# Side-chain swaps in a minibinder against a bacterial L,D-TPase

The target is a bacterial L,D-TPase catalytic domain-containing protein.

Target sequence: MDALAYINNILNQDDIYAGQVLVIPPLDLVVPTPDPDKVVNKLILVVLDEQKVYVYGNGELLKEFVVSSGTSKHPTVTGTYQIYVKLEWTTMSGPGYYLENVPHTMYFFKGYGLHGTYWHNNFGTPMSHGCVNLSLPDAETLYDWAEVGTTVRIVQSRDDL

Starting binder: NNYEFFLNIIKNGTPDQKRDARLLLEAQREIDKEFEEVKDKISDEEMEEMEEEAMKRIQKVMKENGIKMPQSLSYYLQQLR

Predicted structure:
């Protein structure tokens, strides 16, 4: 087990207790073993003025993605939500659109979700009807990591955190 | 990004998958060029209408050519083997 990775996991969890370090290195370096079961606090942070999603596990930034969220006409709704359903593909419809086979969809509030986007590659510009559009590979990465119950926090600016 | 996703299929896919990925990539490039030409000049309502049209154009390409949407690069490429 990589002792350096274990120390980083402990420091990022704010949960350090006595006797946790079992490795005794020859040069006074004590490097505990990572515990993957301790990634229990998952956060998807959407920062609308940046058009970015930040992915945190136990307070550690794991990945960031450039996205396209809703326009000012149909804004992506700020707030704190939880993913309530994940679908490998779904049909999305509404006024003016009908989309079959939308991949890697994670709904967090009513019909709002994060999903793969096969119809454009203009990420970084608000252009959706309120959902968070990810590229196909970014949506796969996020979908494979996220769970039902994962927190989705959506803010207009980092100043609102 | 989506371009790298489709280019990987074009490099590694079956002849049918390569054909499908080329059609989708070409359509997406045309759509993206149209957005880039106007994005600083149009309203949010017009931007949404252009996204709606992009959705329709890609769906039409898929329907007319019998294309199934590739969901995952790893899953899709695994099916090639």
């Amino acid at each position: 087990m990589d002792a350096l990775a274990y120390i980083n996991n402990i420091l990022n969890q704010d949960d350090i207790y006595a006797g946790q370090v079992l490795v005794i290195p020859p040069l006074d370096l004590v490097v505990p073993t990572p515990d993957p079961d301790k990634v229990v606090n998952k956060l998807i942070l959407v920062v609308l003025d940046e058009q970015k999603v930040y992915v945190y596990g136990n307070g550690e930034l794991l990945k960031e993605f450039v996205v396209s969220s809703g326009t000012s006409k149909h804004p992506t709704v700020t707030g704190t939500y939880q993913i309530y359903v994940k679908l490998e593909w779904t049909t999305m419809s509404g006024p003016g659109y009908y989309l079959e086979n939308v991949p890697h969809t994670m709904y967090f509030f009513k019909g709002y979700g994060l999903h793969g986007t096969y119809w454009h590659n203009n990420f970084g510009t608000p252009m959706s009807h309120g959902c968070v559009n990810l590229s196909l590979p970014d949506a796969e990465t996020l979908y494979d990591w996220a769970e039902v119950g994962t927190t989705v926090r959506i803010v207009q600016s980092r100043d609102d955190l | 990004n989506n371009y790298e996703f489709f280019l990987n299929i074009i490099k590694n896919g079956t002849p049918d998958q390569k054909r499908d990925a080329r059609l989708l990539l070409e359509a997406q490039r045309e759509i993206d060029k149209e957005f880039e030409e106007v994005k600083d000049k149009i309203s949010d309502e017009e931007m949404e209408e252009m996204e709606e049209e992009a959705m329709k154009r890609i769906q039409k390409v898929m329907k007319e050519n019998g294309i199934k949407m590739p969901q995952s690069l790893s899953y899709y490429l695994q099916q090639l083997r």

All structures and binding outcomes here are computational predictions, and none has been measured.

## D32N and D44Y

Binder D32 hydrogen-bonds to target N121 and N122, and binder D44 to target S72. What happens when they become asparagine and tyrosine?

Result: Predicted binding is about the same, so the starting design remains the running best. N32 only grazes its former partners, while Y44 rests against target T71 and P126. New packing may offset the lost hydrogen bonds.

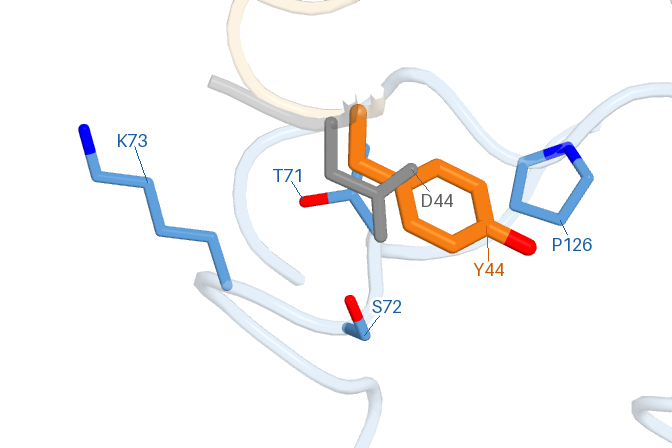
D44Y with target T71, S72, K73 and P126, showing the old side chain in gray, the new one in orange and target residues in blue. These views use one predicted model apiece and draw its polar contacts as dashes; the text follows the consensus of the predictions, so the two can differ.

## Y3L and E52D

Binder Y3 lies against target N121, while binder E52 touches target G96 and hydrogen-bonds to H129. How does a variant with smaller residues at both sites fare?

Result: Predicted binding barely moves, and neither swap is kept. L3 only brushes target N121, and D52 loses the hydrogen bond, suggesting that both original contacts are dispensable.

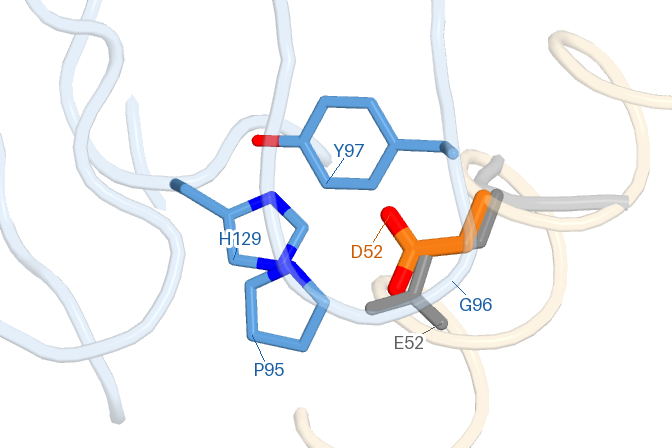
E52D beside target P95, G96, Y97 and H129.

## N1S and I58R

Binder N1 skims target N121, S135 and P137, and binder I58 nestles against target Y118 and W119. What do serine and arginine do here?

Result: The pair is expected to hurt and is dropped. S1 makes the same faint contacts. R58 keeps the aromatic neighbors and bonds to the target's Y118 backbone, but binder Q28 and D32 lose their hydrogen bonds to the target backbone. The long, charged arginine may disturb this region, though its effect is not isolated.

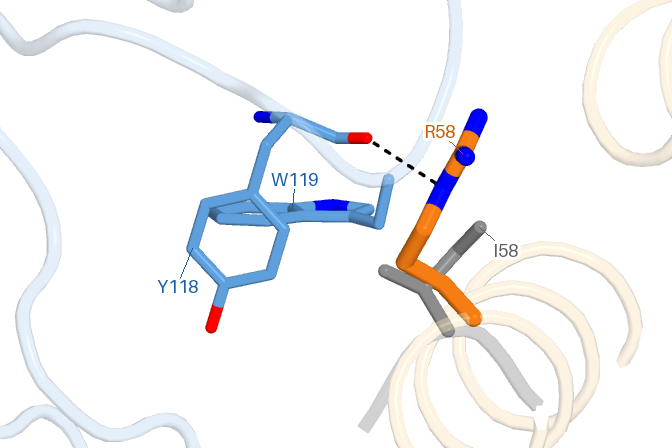
I58R with target Y118 and W119.

## Q28N

Binder Q28, in helix 2, hydrogen-bonds to the backbone of target Y118 and sits against H120 and N121. Does shortening it by one carbon matter?

Result: No clear change in binding is predicted, and Q28 stays. N28 bonds to the backbones of target Y118 and H120, so a shorter amide can apparently serve this loop too.

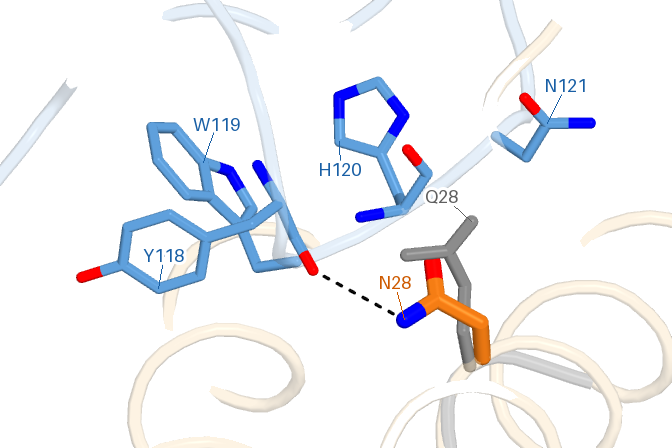
Q28N among target Y118, W119, H120 and N121.

## Y3T and E52N

Binder Y3 contacts target N121, and binder E52 bonds to target H129. What follows from making both small, polar and uncharged?

Result: The variant is level with the running best in predicted binding and is set aside. T3 hydrogen-bonds to target N121, while N52 makes only glancing contacts. The acid at position 52 appears optional.

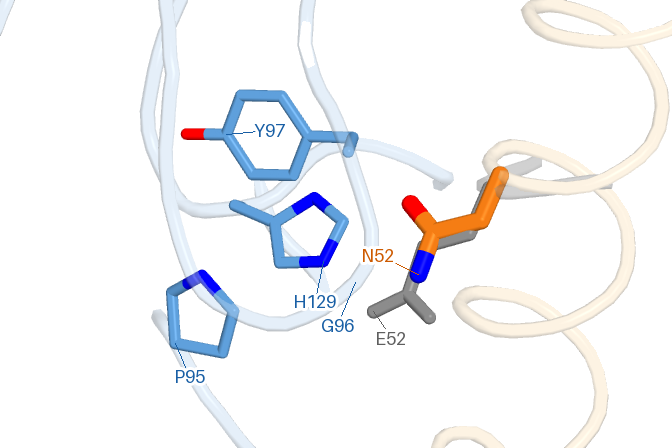
E52N near target P95, G96, Y97 and H129.

## Q28R and D32H

Binder Q28 and D32 hydrogen-bond to the backbones of target Y118 and N121, respectively. How does the complex respond to arginine and histidine?

Result: Predicted binding is far weaker, and both swaps are discarded. The binder cannot be placed reliably, so its new contacts are unknown. Larger side chains may crowd the target loop, but either swap could be responsible.

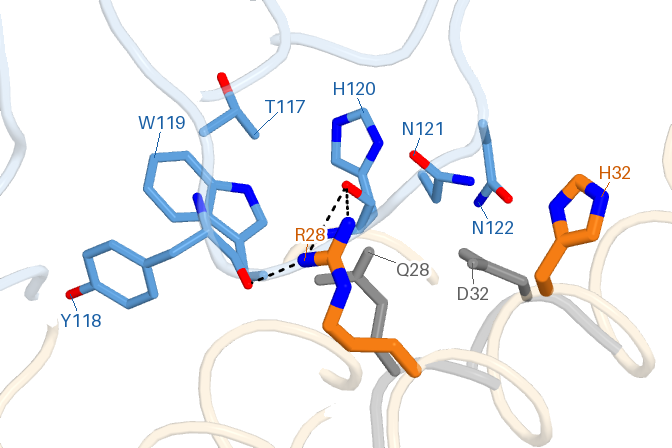
Q28R and D32H with the target stretch from T117 to N122.

## Q71E

Binder Q71, in helix 4, leans on target W89. What is the effect of turning its amide into an acid?

Result: The swap is expected to be neutral and is not retained. E71 has no consistent target contact, while binder L73 picks up target P103 and L136. Position 71 seems to contribute little.

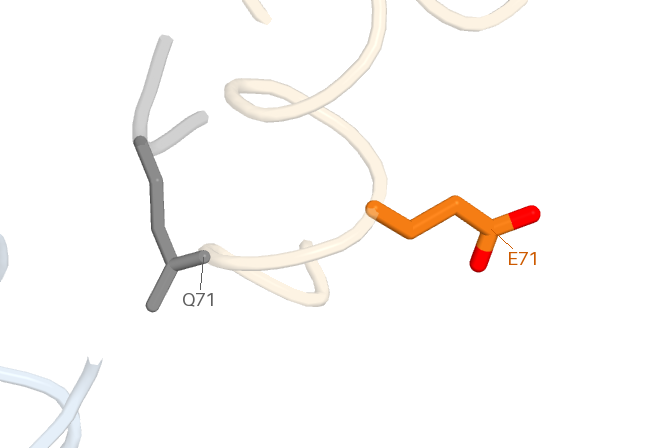
Q71E, with the old binder overlaid on the new pose and no target residue near enough to draw.

## E51Q and S72P

Binder E51 hydrogen-bonds to target W119, H129 and N133, while binder S72 has no regular partner. What do glutamine and proline bring?

Result: Together they are predicted to destabilize the complex, and the running best stands. Q51 still touches target M127 but loses those hydrogen bonds, and P72 grazes target H104 and E140. An amide accepts hydrogen bonds less well than a carboxylate, a plausible cause, although proline could also strain helix 4.

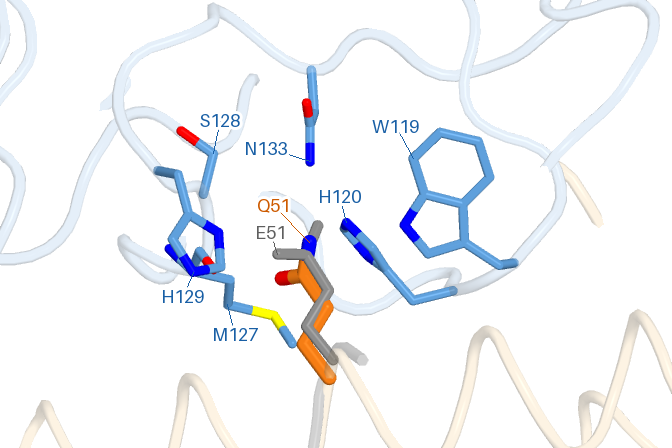
E51Q amid target W119, H120, M127, S128, H129 and N133.

## F5L

Binder F5, in helix 1, rests on target L136 and P137. How does leucine compare with the aromatic ring?

Result: Predicted binding is stronger, and F5L joins the running best. L5 keeps both partners, and binder F6 now reaches target L136. The smaller hydrophobic side chain may let the helix settle more snugly on this nonpolar patch.

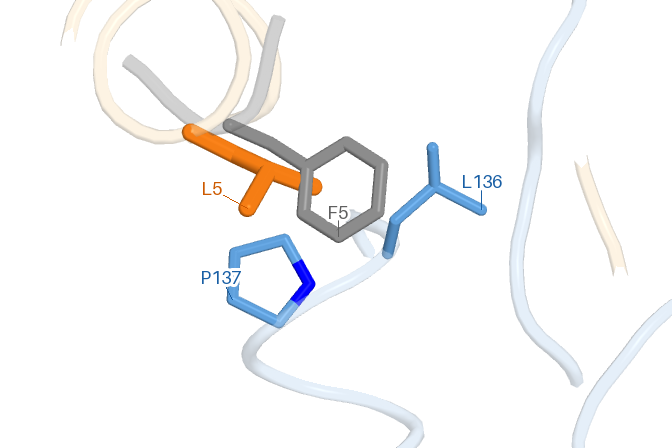
F5L next to target L136 and P137.

## D32P

In the running best, binder D32 lies against target N121 and bonds to its backbone. What does proline do in this part of helix 2?

Result: This swap is expected to hurt, so D32 remains. P32 has no lasting target contact, and binder N2, Q28 and F35 each lose some packing, although new contacts form elsewhere. Since asparagine was tolerated alongside D44Y, helix distortion may matter more than the missing hydrogen bond.

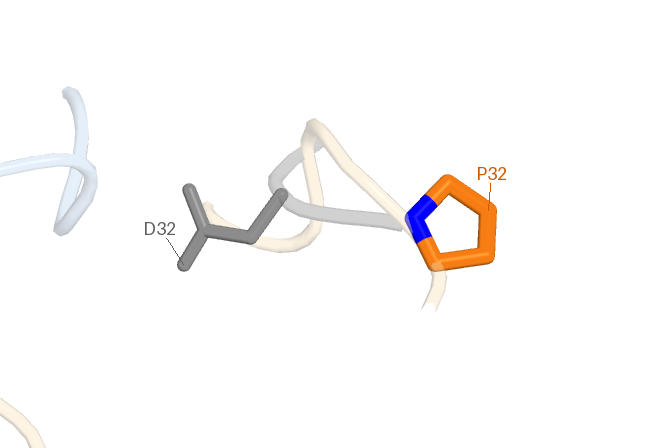
D32P, with the old binder superimposed on the new pose and no target residue within drawing range.

## M47K and P70K

Binder M47, in helix 3, contacts target M127, and binder P70 just brushes target W89. What happens with lysine at both positions?

Result: The swaps are predicted to stabilize the complex, and both are carried forward with F5L. K47 only skims target T125, P126 and M127, while K70 lies against W89. Binder F35, A54 and L77 gain contacts with target T125, W119 and L136, respectively. Lysine's long chain and positive charge can suit a tryptophan ring, but neither swap is tested alone.

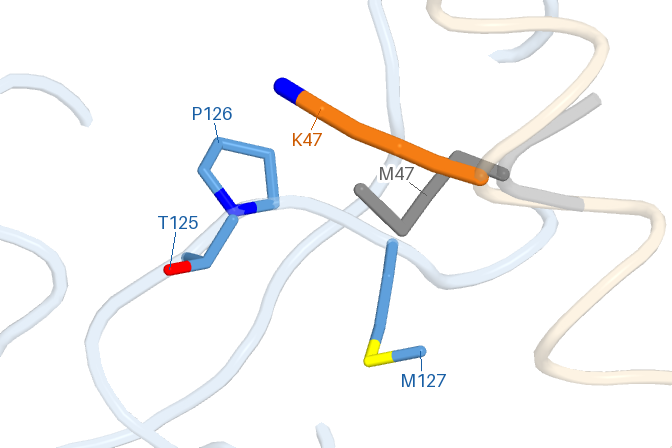
M47K alongside target T125, P126 and M127.

## K56R and I58T

Binder K56 has no settled partner, while binder I58 touches target Y118 and W119. How do arginine and threonine perform?

Result: Predicted binding is essentially unchanged, and the variant is passed over. R56 grazes target G96, and T58 keeps both aromatic contacts. Threonine is compact and branched like isoleucine, which may let it fit where arginine seemed disruptive.

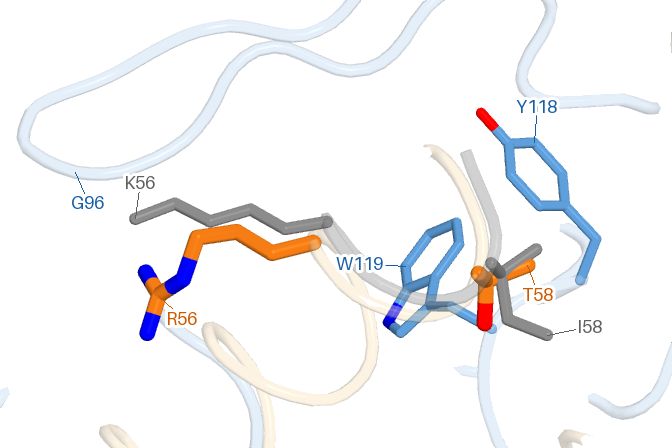
I58T and K56R with target G96, Y118 and W119.

## M62I and L80M

Binder M62 meets target Y118, and binder L80 meets target P137. Does exchanging these for other hydrophobic residues make a difference?

Result: The pair is expected neither to help nor to hurt, and is not adopted. I62 still contacts target Y118, but M80 loses P137 and binder A54 loses target W119. Those lost contacts appear minor.

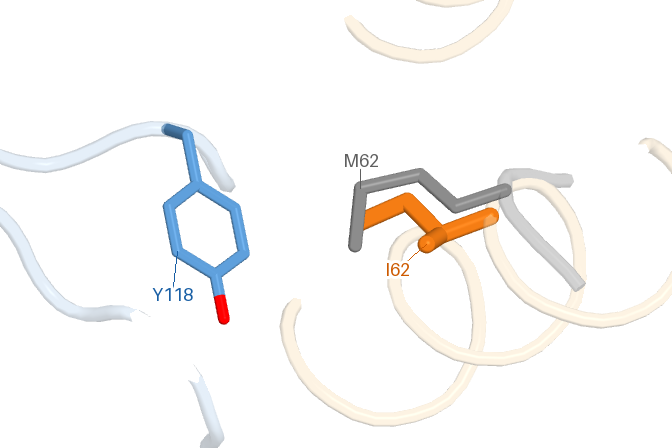
M62I beside target Y118.

## N1I and E52K

Binder N1 now rests against target N121, and binder E52 touches target G96 and bonds to H129. What comes of a hydrophobic first residue and a charge reversal at 52?

Result: Predicted binding is much weaker, leaving the running best in place. I1 contacts target S135 and P137, while binder N2 loses its packing against target N121 and S135. K52 leaves target H129 to touch Y97 and bond to the P95 backbone. Losing the H129 bond was tolerated before, so the positive charge or the disturbance around N2 is a likelier cause.

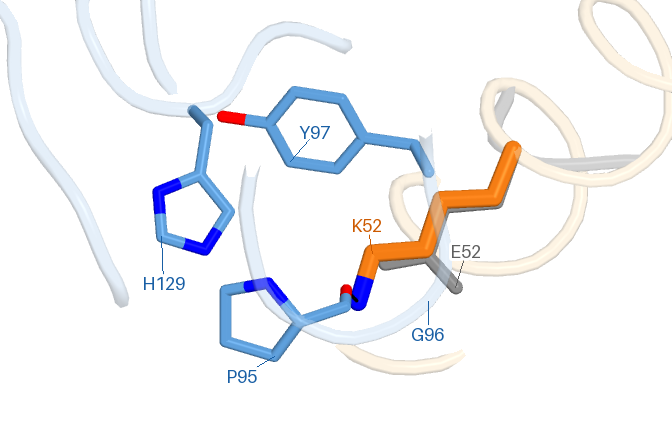
E52K with target P95, G96, Y97 and H129.

## E52F and L80A

Binder E52 bonds to target H129, and binder L80 sits on target P137. How does the design do with phenylalanine and alanine instead?

Result: The variant is predicted to destabilize the complex and is not kept. F52 lies against target Y97 and H129, A80 loses P137, and binder Q28 loses target W119. The L80M variant gave up P137 without a clear predicted cost, so the bulky ring at 52 is the likelier cause, though this is unproven.

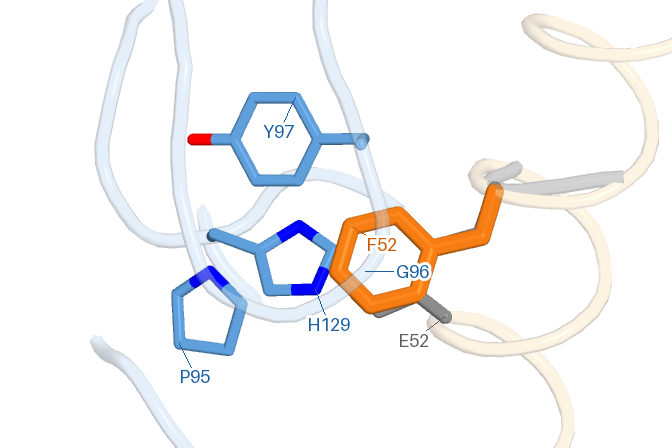
E52F among target P95, G96, Y97 and H129.

## The overall best design

The best design carries F5L, M47K and P70K. Its interface is modelled with confidence, and its predicted binding is far stronger than that of the starting binder.

Final sequence: NNYELFLNIIKNGTPDQKRDARLLLEAQREIDKEFEEVKDKISDEEKEEMEEEAMKRIQKVMKENGIKMKQSLSYYLQQLR

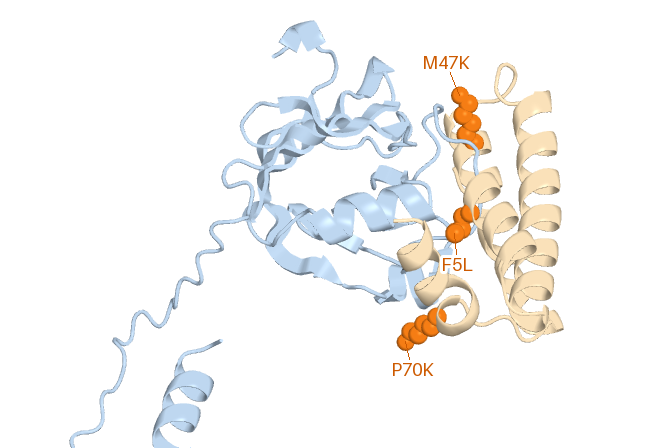
The final complex, with the target in pale blue, the binder in pale orange and side chains that differ from the start as orange spheres.

## What this target wants from a binder

The predictions favor compact polar side chains along the target loop from T117 to N122, where binder N2, Q28 and D32 form hydrogen bonds. Asparagine is tolerated at 28 and, alongside D44Y, at 32. On helix 3, acidic binder residues D44, E45, E48 and E51 engage target S72, K73, H74 and N133, respectively. E51 looks worth preserving, while N2, E45 and E48 are never varied.

Nonpolar contacts complete the modelled interface. Binder M55, I58, M62 and M69 cover the area around target Y118 and W119, with threonine tolerated at 58 and isoleucine at 62. Binder L5, L73 and L77 meet target L136, and leucine is favored over phenylalanine at 5. Lysines at 47 and 70 are favored as a pair, with K70 against target W89.

The predictions argue against proline at binder position 32, and against arginine at 28 combined with histidine at 32. Position 52 tolerates smaller polar residues, but lysine and phenylalanine there warrant caution, as do N1I, I58R, E51Q and S72P, although each is seen only alongside another swap.